Substitutions in a nanobody against a YceI-like protein

Target, a lipid/polyisoprenoid-binding YceI-like domain-containing protein from Actinomycetes: MSVFGDWDVTIKTPIGSLAVSYTFRQTVDGAAGTATYKGETVALQDISIDGDRATWRQSVTKPMRLHLAFDVHVDGDTLSGHSRAGRLPRSAVTGTRRTRP

Starting nanobody: QVQLQESGGGLVQAGGSLRLSCAGSGRTSGIVAMAWFRQAPGKEREFVSSIASLWDLIVYRDSVKGRFTIARDNAANAVYLQMNSLKPEDTAVYYCAALDVDTGRWYWGQGTQVTVSS

In silico complex, binder last:
Amino acid sequence: MSVFGDWDVTIKTPIGSLAVSYTFRQTVDGAAGTATYKGETVALQDISIDGDRATWRQSVTKPMRLHLAFDVHVDGDTLSGHSRAGRLPRSAVTGTRRTRP
Amino acid sequence: QVQLQESGGGLVQAGGSLRLSCAGSGRTSGIVAMAWFRQAPGKEREFVSSIASLWDLIVYRDSVKGRFTIARDNAANAVYLQMNSLKPEDTAVYYCAALDVDTGRWYWGQGTQVTVSS
Repeated sequence: MSVFGDWDVTIKTPIGSLAVSYTFRQTVDGAAGTATYKGETVALQDISIDGDRATWRQSVTKPMRLHLAFDVHVDGDTLSGHSRAGRLPRSAVTGTRRTRP
Repeated sequence: QVQLQESGGGLVQAGGSLRLSCAGSGRTSGIVAMAWFRQAPGKEREFVSSIASLWDLIVYRDSVKGRFTIARDNAANAVYLQMNSLKPEDTAVYYCAALDVDTGRWYWGQGTQVTVSS
């Protein structure tokens, strides 16, 4: 199973856990995706998909512009991996595929 | 590196309130979270609450939820801890801490004493 689709993702940071909604869609030029947290949606950058593995970047603007790097593997309806911001310890990333009602 | 200065500690009766403040100065450009920890005599330092500018994430230790409120001043790299309904078991030295994304390290203030009498 590819990463394409919708996901409910948990990111376990050093200072707490975040619940984030991700989308990945196939495009003519590769892939596009979004992350939605507390009603705000940002586009994912540099999405790379190699079989069951996906990597991407995303930016946050508070209190400064930071670049986050994600590296996950998909196993059916689950994904797992890590994200990194700067020199902080890696944050564990886990997710489940959102099914349509 | 960031320098942290706590204030607002003191002696208060059980059921009372205190407001702790922590101001950051020096190099603050990498600070993405600020937190409060506390240490009672003979015990290990324990987490109390944190507020992250990254992700707007607020966390409380279970034993203080509903009694303590953390807030930040966006302009000042400052954090506050409003402590209500204080209990004798809240007696401790309270430390401000800041997490720097560029070094990956927590930086600590010198602490402020909070004493809750019965």

The site combined target strand residues G16, S17, L18, Y37, V60, L66 and L68 with loop residues I15, K38, K62–M64 and A85–L88. Numbering was sequential along each chain, without an antibody scheme. All structures and outcomes were model predictions, so experiments might show something different. Each mutant was compared with the parent, the best design up to that point.

The first mutant was L54->D in CDR2, where the leucine lay against target V60. Relative to the parent, it was predicted to bind far worse. No reliable pose emerged, plausibly because a carboxylate is costly to strip of water beside a nonpolar side chain.

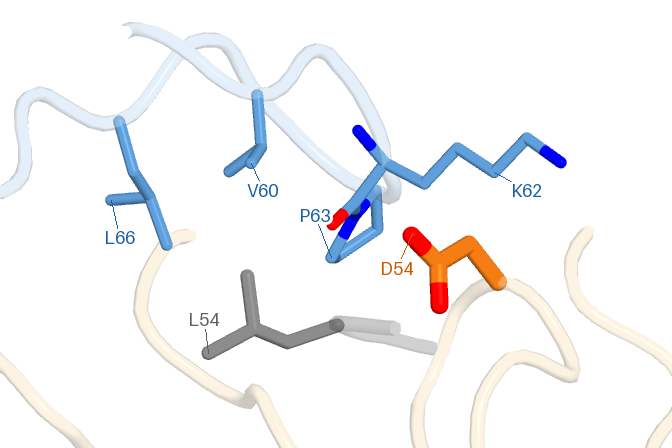
L54->D overlaid on the parent's pose, with the old side chain gray, the new one orange, and target V60, K62, P63 and L66 blue. Only one of the repeated predictions is pictured each time, with dashes for its possible hydrogen bonds; the description keeps to bonds found in a majority of the models.

L99->D changed a CDR3 leucine that rested on target L88. The model predicted severely impaired binding and could not place the mutant with confidence. A charge was presumably a poor substitute in a leucine-to-leucine contact.

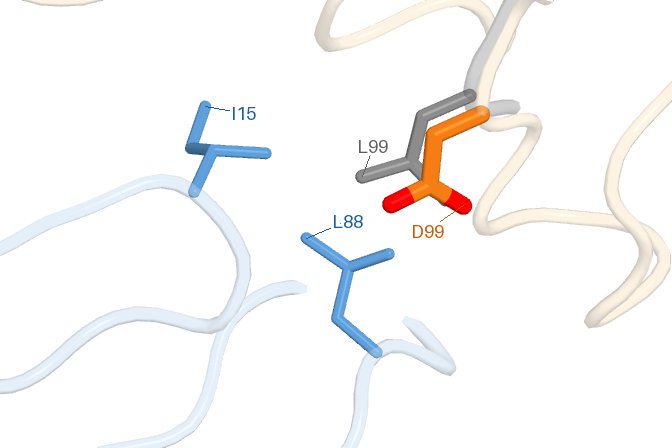
L99->D overlaid on the parent's pose, near target I15 and L88.

L99->N put a neutral amide in place of the same leucine against target L88. In silico, affinity declined sharply, again without a dependable pose. Charge alone therefore seemed not to be the problem, and the position likely needed a hydrophobic side chain.

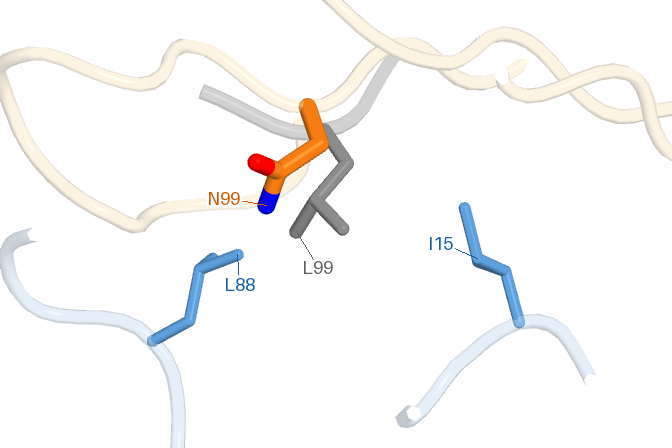
L99->N overlaid on the parent's pose, near target I15 and L88.

D56->Q replaced a CDR2 aspartate that only grazed target K38. This mutant was computed to bind more favorably than the parent. Q56 formed a backbone hydrogen bond with K38, and binder W55 gained one with target Y37. The longer, neutral residue may have let the loop settle against this edge of the site. The mutant became the parent.

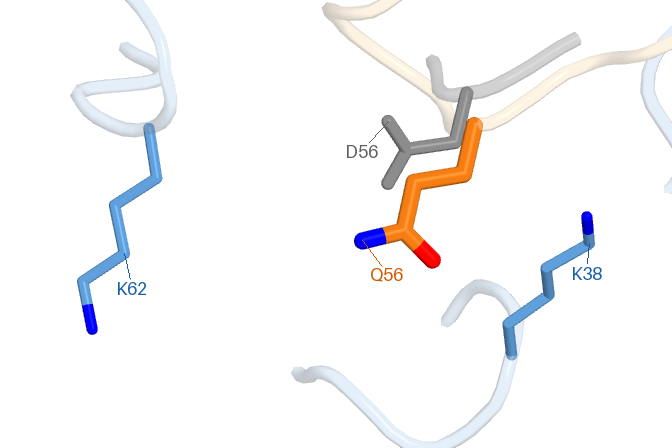
D56->Q with target K38 and K62.

L57->F enlarged a CDR2 residue lying on target G16 and L18. It was expected to bind about as well as the parent. The ring covered target I15 through L18, and binder W55 reached target V20 and E40. However, the hydrogen bonds to Y37 and K38 disappeared, as did binder V101's contact with target L66. Gains and losses apparently cancelled, and L57 stayed.

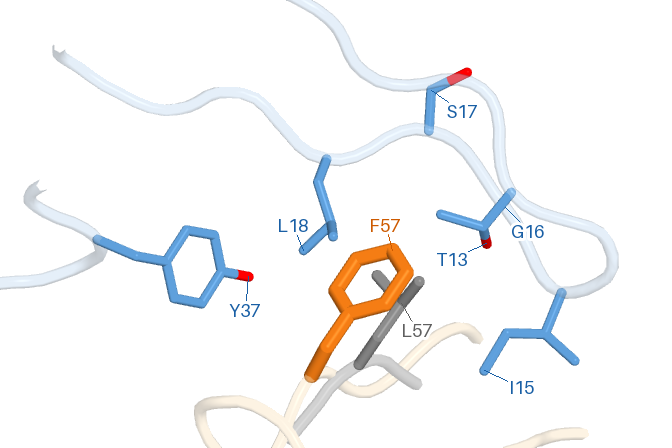
L57->F with target I15, G16, S17, L18 and Y37.

L99->N was then made in the Q56 parent, again replacing the leucine against target L88. The model predicted greatly weakened binding and gave no trustworthy pose. The CDR2 change evidently could not offset the loss of nonpolar packing in CDR3.

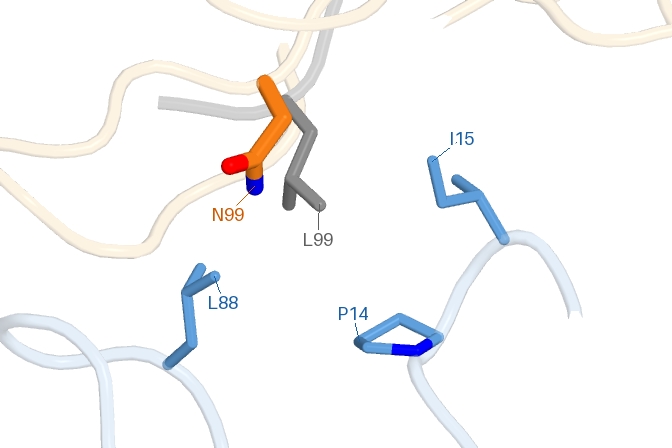
L99->N overlaid on the parent's pose, near target P14, I15 and L88.

The next mutant combined I31->N, W55->F and Q56->G. I31, in CDR1, brushed target M64; W55 lay on target L18 and made the backbone hydrogen bond to Y37; Q56 made the one to K38. In silico, affinity fell far below the parent's, and the pose was unresolved. Lost hydrophobic bulk or a looser loop could have contributed, but no single substitution could be blamed.

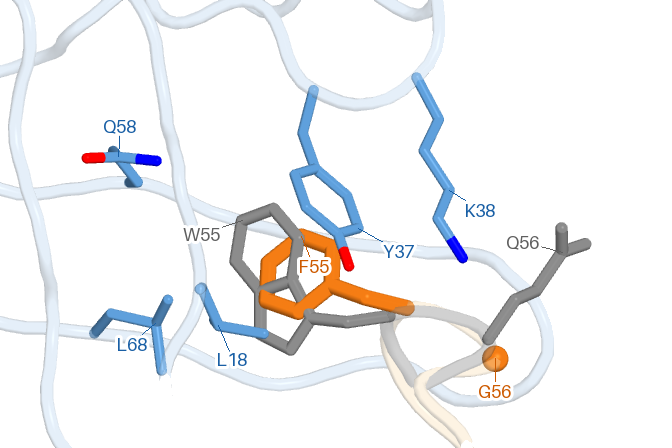
W55->F and Q56->G overlaid on the parent's pose, near target L18, Y37, K38 and L68.

Another mutant combined S29->T, G30->S and W55->F. Both CDR1 residues skimmed target M64, while W55 engaged target L18 and Y37. Its computed binding compared favorably with the parent's. T29 and S30 remained peripheral, F55 nestled against target L18, Y37 and L68 with the hydrogen bond intact, and binder L54 gained contact with target P63. The smaller ring may have fitted better, though its effect was not isolated. Its tolerance here shifted suspicion for the previous result toward I31->N or Q56->G. All three substitutions were carried forward.

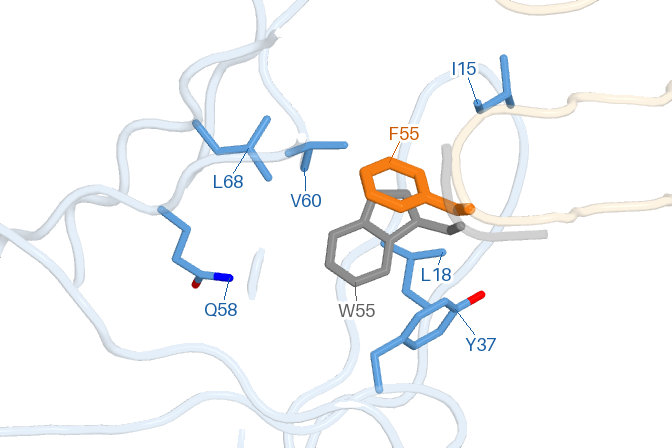
W55->F with target L18, Y37, V60 and L68.

G104->S added a side chain to a CDR3 glycine at the fringe of target R87, L88 and P89. This mutant was predicted to bind much worse than the parent, and no convincing pose was found. Such light contacts hardly explained the drop; the loop may have needed a backbone conformation that glycine adopts most easily.

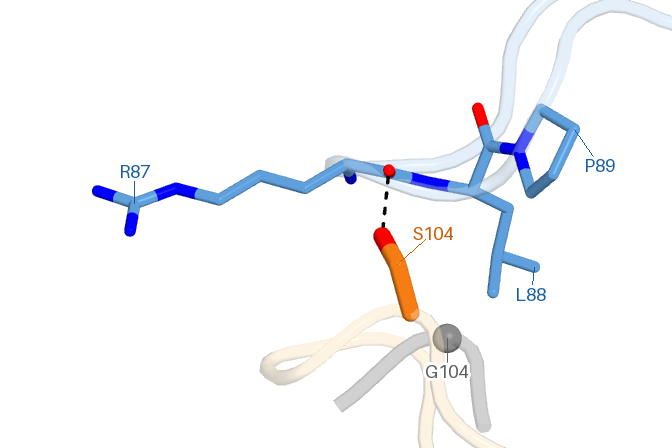
G104->S with target R87, L88 and P89.

A52->S added a hydroxyl to a CDR2 alanine seated against target I15. The model predicted heavily impaired binding. S52 scarcely reached I15, and although binder S50 gained a hydrogen bond to the I15 backbone, the L54 contact with target P63 and the F55 hydrogen bond to target Y37 were lost. A polar group beside the isoleucine may have shifted the whole loop.

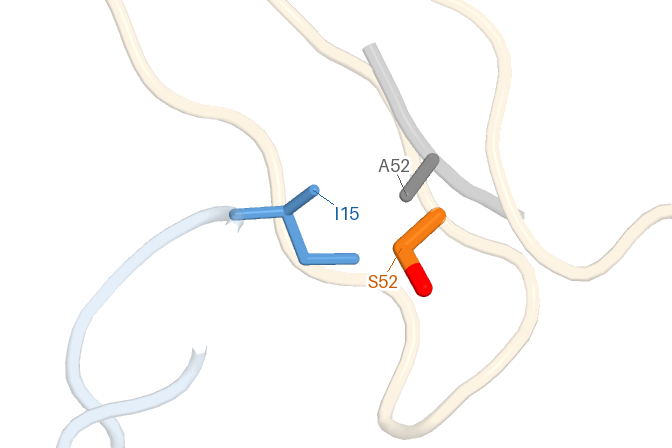
A52->S with target I15.

V101->M lengthened a CDR3 residue that touched target L66 and L88 and hydrogen bonded to target R87, backbone to backbone. In silico, affinity declined. M101 lay on target M64 and L66, giving up L88 and the hydrogen bond, while binder A52 lost target I15. The compact valine probably held the two backbones together better.

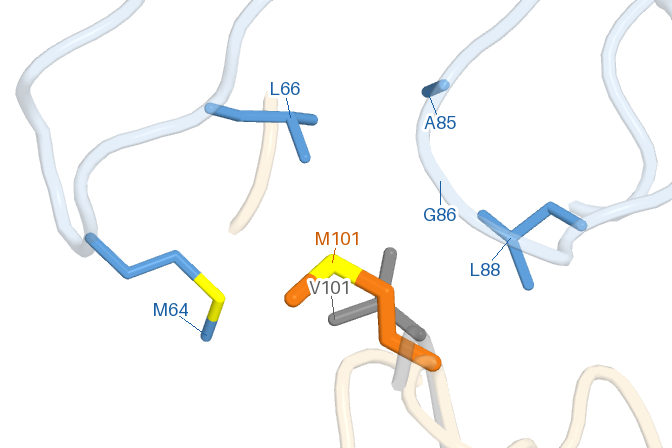
V101->M with target M64, L66, A85, G86 and L88.

F55->V removed the ring that sat among target L18, Y37 and L68 and whose residue made the backbone hydrogen bond to Y37. Computed binding was comparable to the parent's. V55 kept only packing against Y37, and binder A52 lost target I15, but Q56 took over the hydrogen bond and L54 reached target M64. That rearrangement may have compensated. F55 was retained.

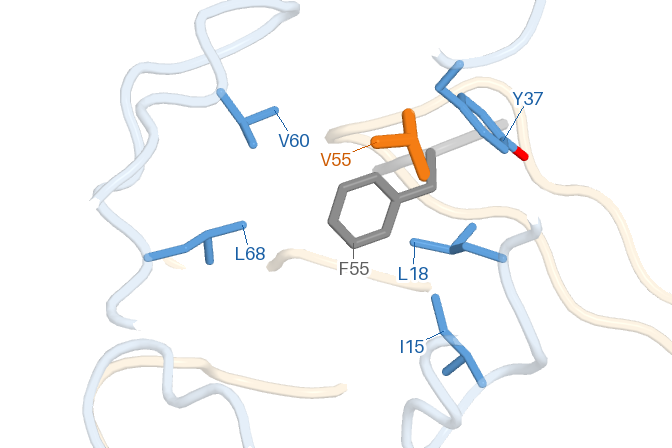
F55->V with target L18, Y37, V60 and L68.

L54->A trimmed a leucine that now lay against target I15, P63 and L66. The mutant was predicted to bind better than the parent. A54 made only light contact with target V60, K62–M64 and L66, while binder V32 and F55 both gained packing on L66. Binder A52 lost target I15, and F55 lost its packing on Y37. The methyl group likely left room for its neighbors to close in, without adding aspartate's charge. This mutant became the parent.

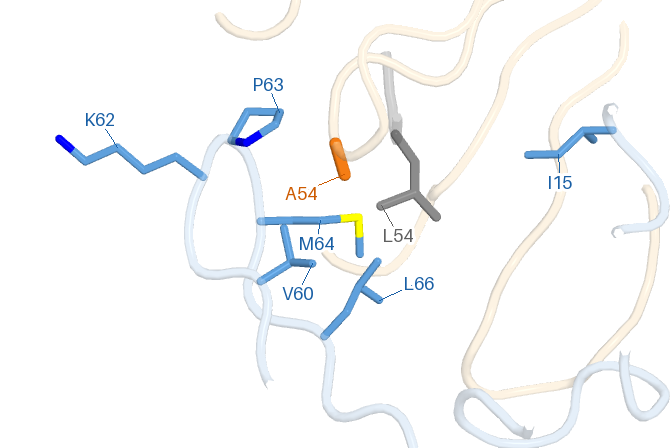
L54->A with target V60, K62, P63, M64 and L66.

G104->Y placed a large ring at the glycine bordering target R87 and L88. The model predicted a steep loss of binding, with no credible pose. Since small serine had fared similarly, the position appeared to need glycine, for loop shape or for lack of space.

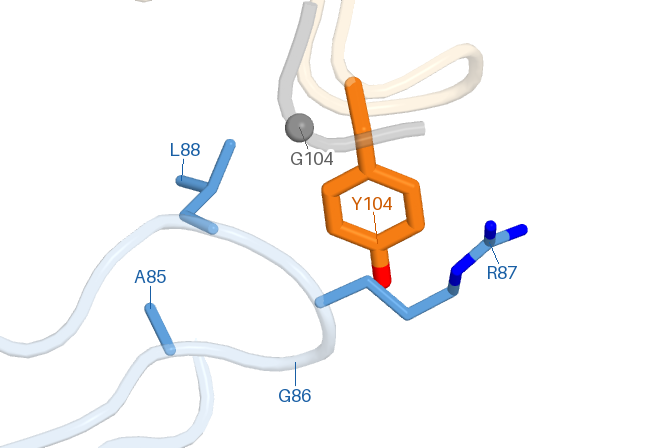
G104->Y with target A85, G86, R87 and L88.

A54->L, F55->W and Q56->N were made together. A54 sat lightly beside target V60, K62–M64 and L66; F55 touched target L18 and L66 and hydrogen bonded to Y37; Q56 rested on target K38. In silico, affinity declined greatly. L54 now met target L18, V60 and L68, W55 met L18, V20 and Y37 without the hydrogen bond, and N56 merely grazed target P63. The added bulk may have displaced the loop, though the individual effects could not be separated.

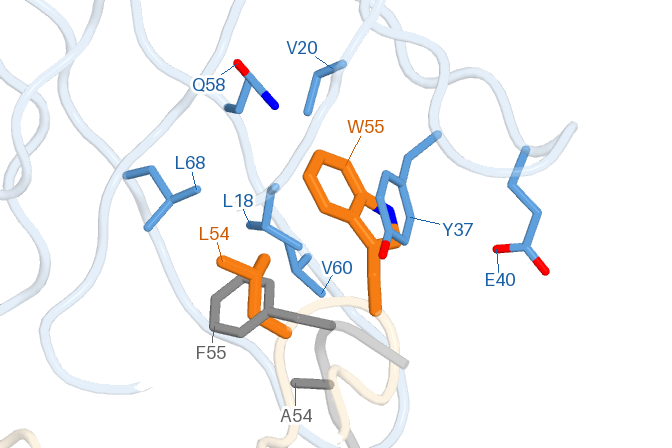
A54->L and F55->W with target L18, V20, Y37, V60 and L68.

F55->I put a branched aliphatic residue in place of the ring against target L18 and L66. The mutant was computed to bind less favorably than the parent. I55 kept L18 and the backbone hydrogen bond to target Y37 but lost L66. Valine had been tolerated alongside L54, so the ring's reach may have mattered more once position 54 was small.

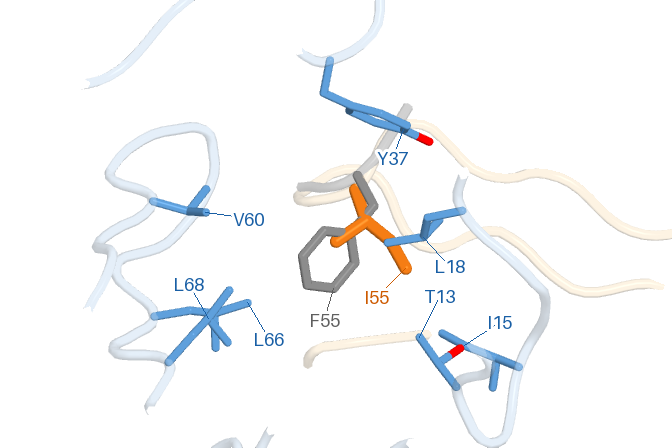
F55->I with target L18, Y37, L66 and L68.

S50->G removed a CDR2 side chain that made only slight contact with target I15. The mutant was expected to bind far worse than the parent. G50 was similarly marginal. Binder A52 regained I15 and F55 gained packing on target V20 and Y37, but binder A33 lost I15, S53 lost target P63, and the Y37 hydrogen bond broke. These scattered changes suggested that serine helped hold the binding loops in position.

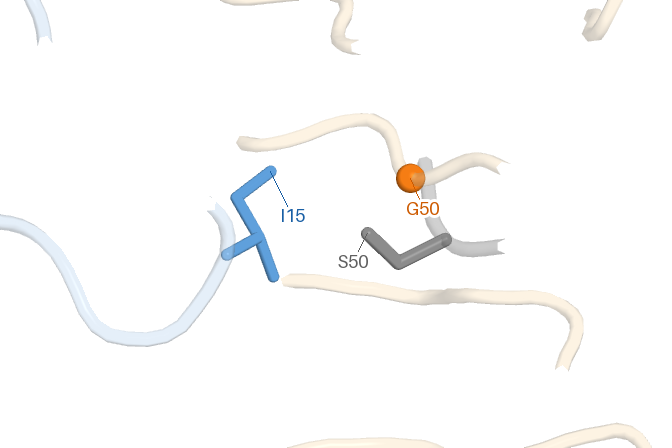
S50->G with target I15.

A54->K introduced a long, charged side chain at the alanine beside target V60, K62–M64 and L66. The model predicted drastically impaired binding and no well-defined pose. As with aspartate, charge probably suited this largely nonpolar spot badly, and crowding or repulsion from K62 may have added to the cost.

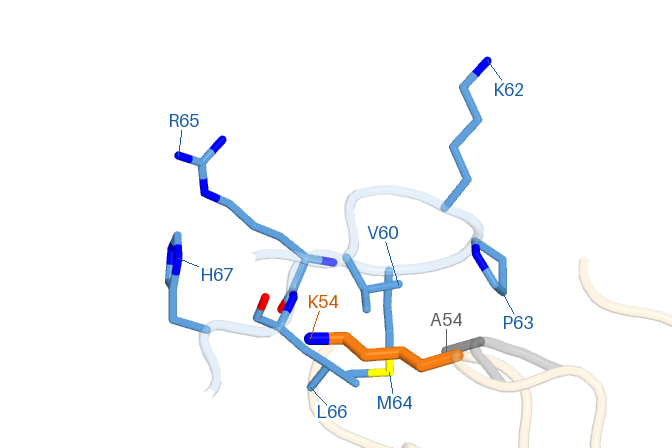
A54->K overlaid on the parent's pose, near target V60, K62, P63, M64 and L66.

The best design overall carried S29->T, G30->S, L54->A, W55->F and D56->Q. It was predicted to bind far better than the starting nanobody, with moderate confidence in the modelled interface.

Final nanobody: QVQLQESGGGLVQAGGSLRLSCAGSGRTTSIVAMAWFRQAPGKEREFVSSIASAFQLIVYRDSVKGRFTIARDNAANAVYLQMNSLKPEDTAVYYCAALDVDTGRWYWGQGTQVTVSS

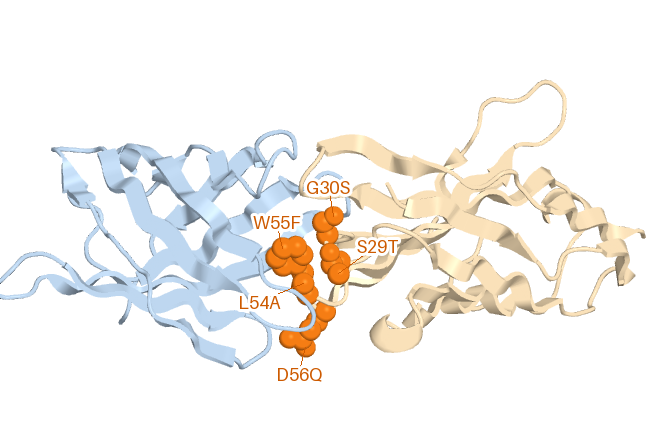
The final complex, with the target pale blue, the binder pale orange, and side chains that differ from the start as orange spheres.

Overall, the predictions favored close nonpolar packing secured by backbone hydrogen bonds. In CDR3, that meant hydrophobic L99 against target L88, and compact V101 against target L66, A85 and L88, its backbone paired with that of R87. In CDR2, they favored a small nonpolar residue at 54, phenylalanine at 55 spanning target L18 and L66 with a backbone hydrogen bond to Y37, and glutamine over aspartate at 56 beside target K38. Binder L57 covered target G16 and L18, where a ring brought no predicted gain.

The remaining contacts were never varied: binder A33 and W106 on target I15, V32 on target M64 and L66, and S53 and framework N74 on target P63.

The predictions argued against either charge at 54, polar residues at 52 or 99, a longer side chain at 101, and isoleucine at 55 alongside A54. They also favored keeping S50 and G104, whose replacement was costly even though they hardly touched the target.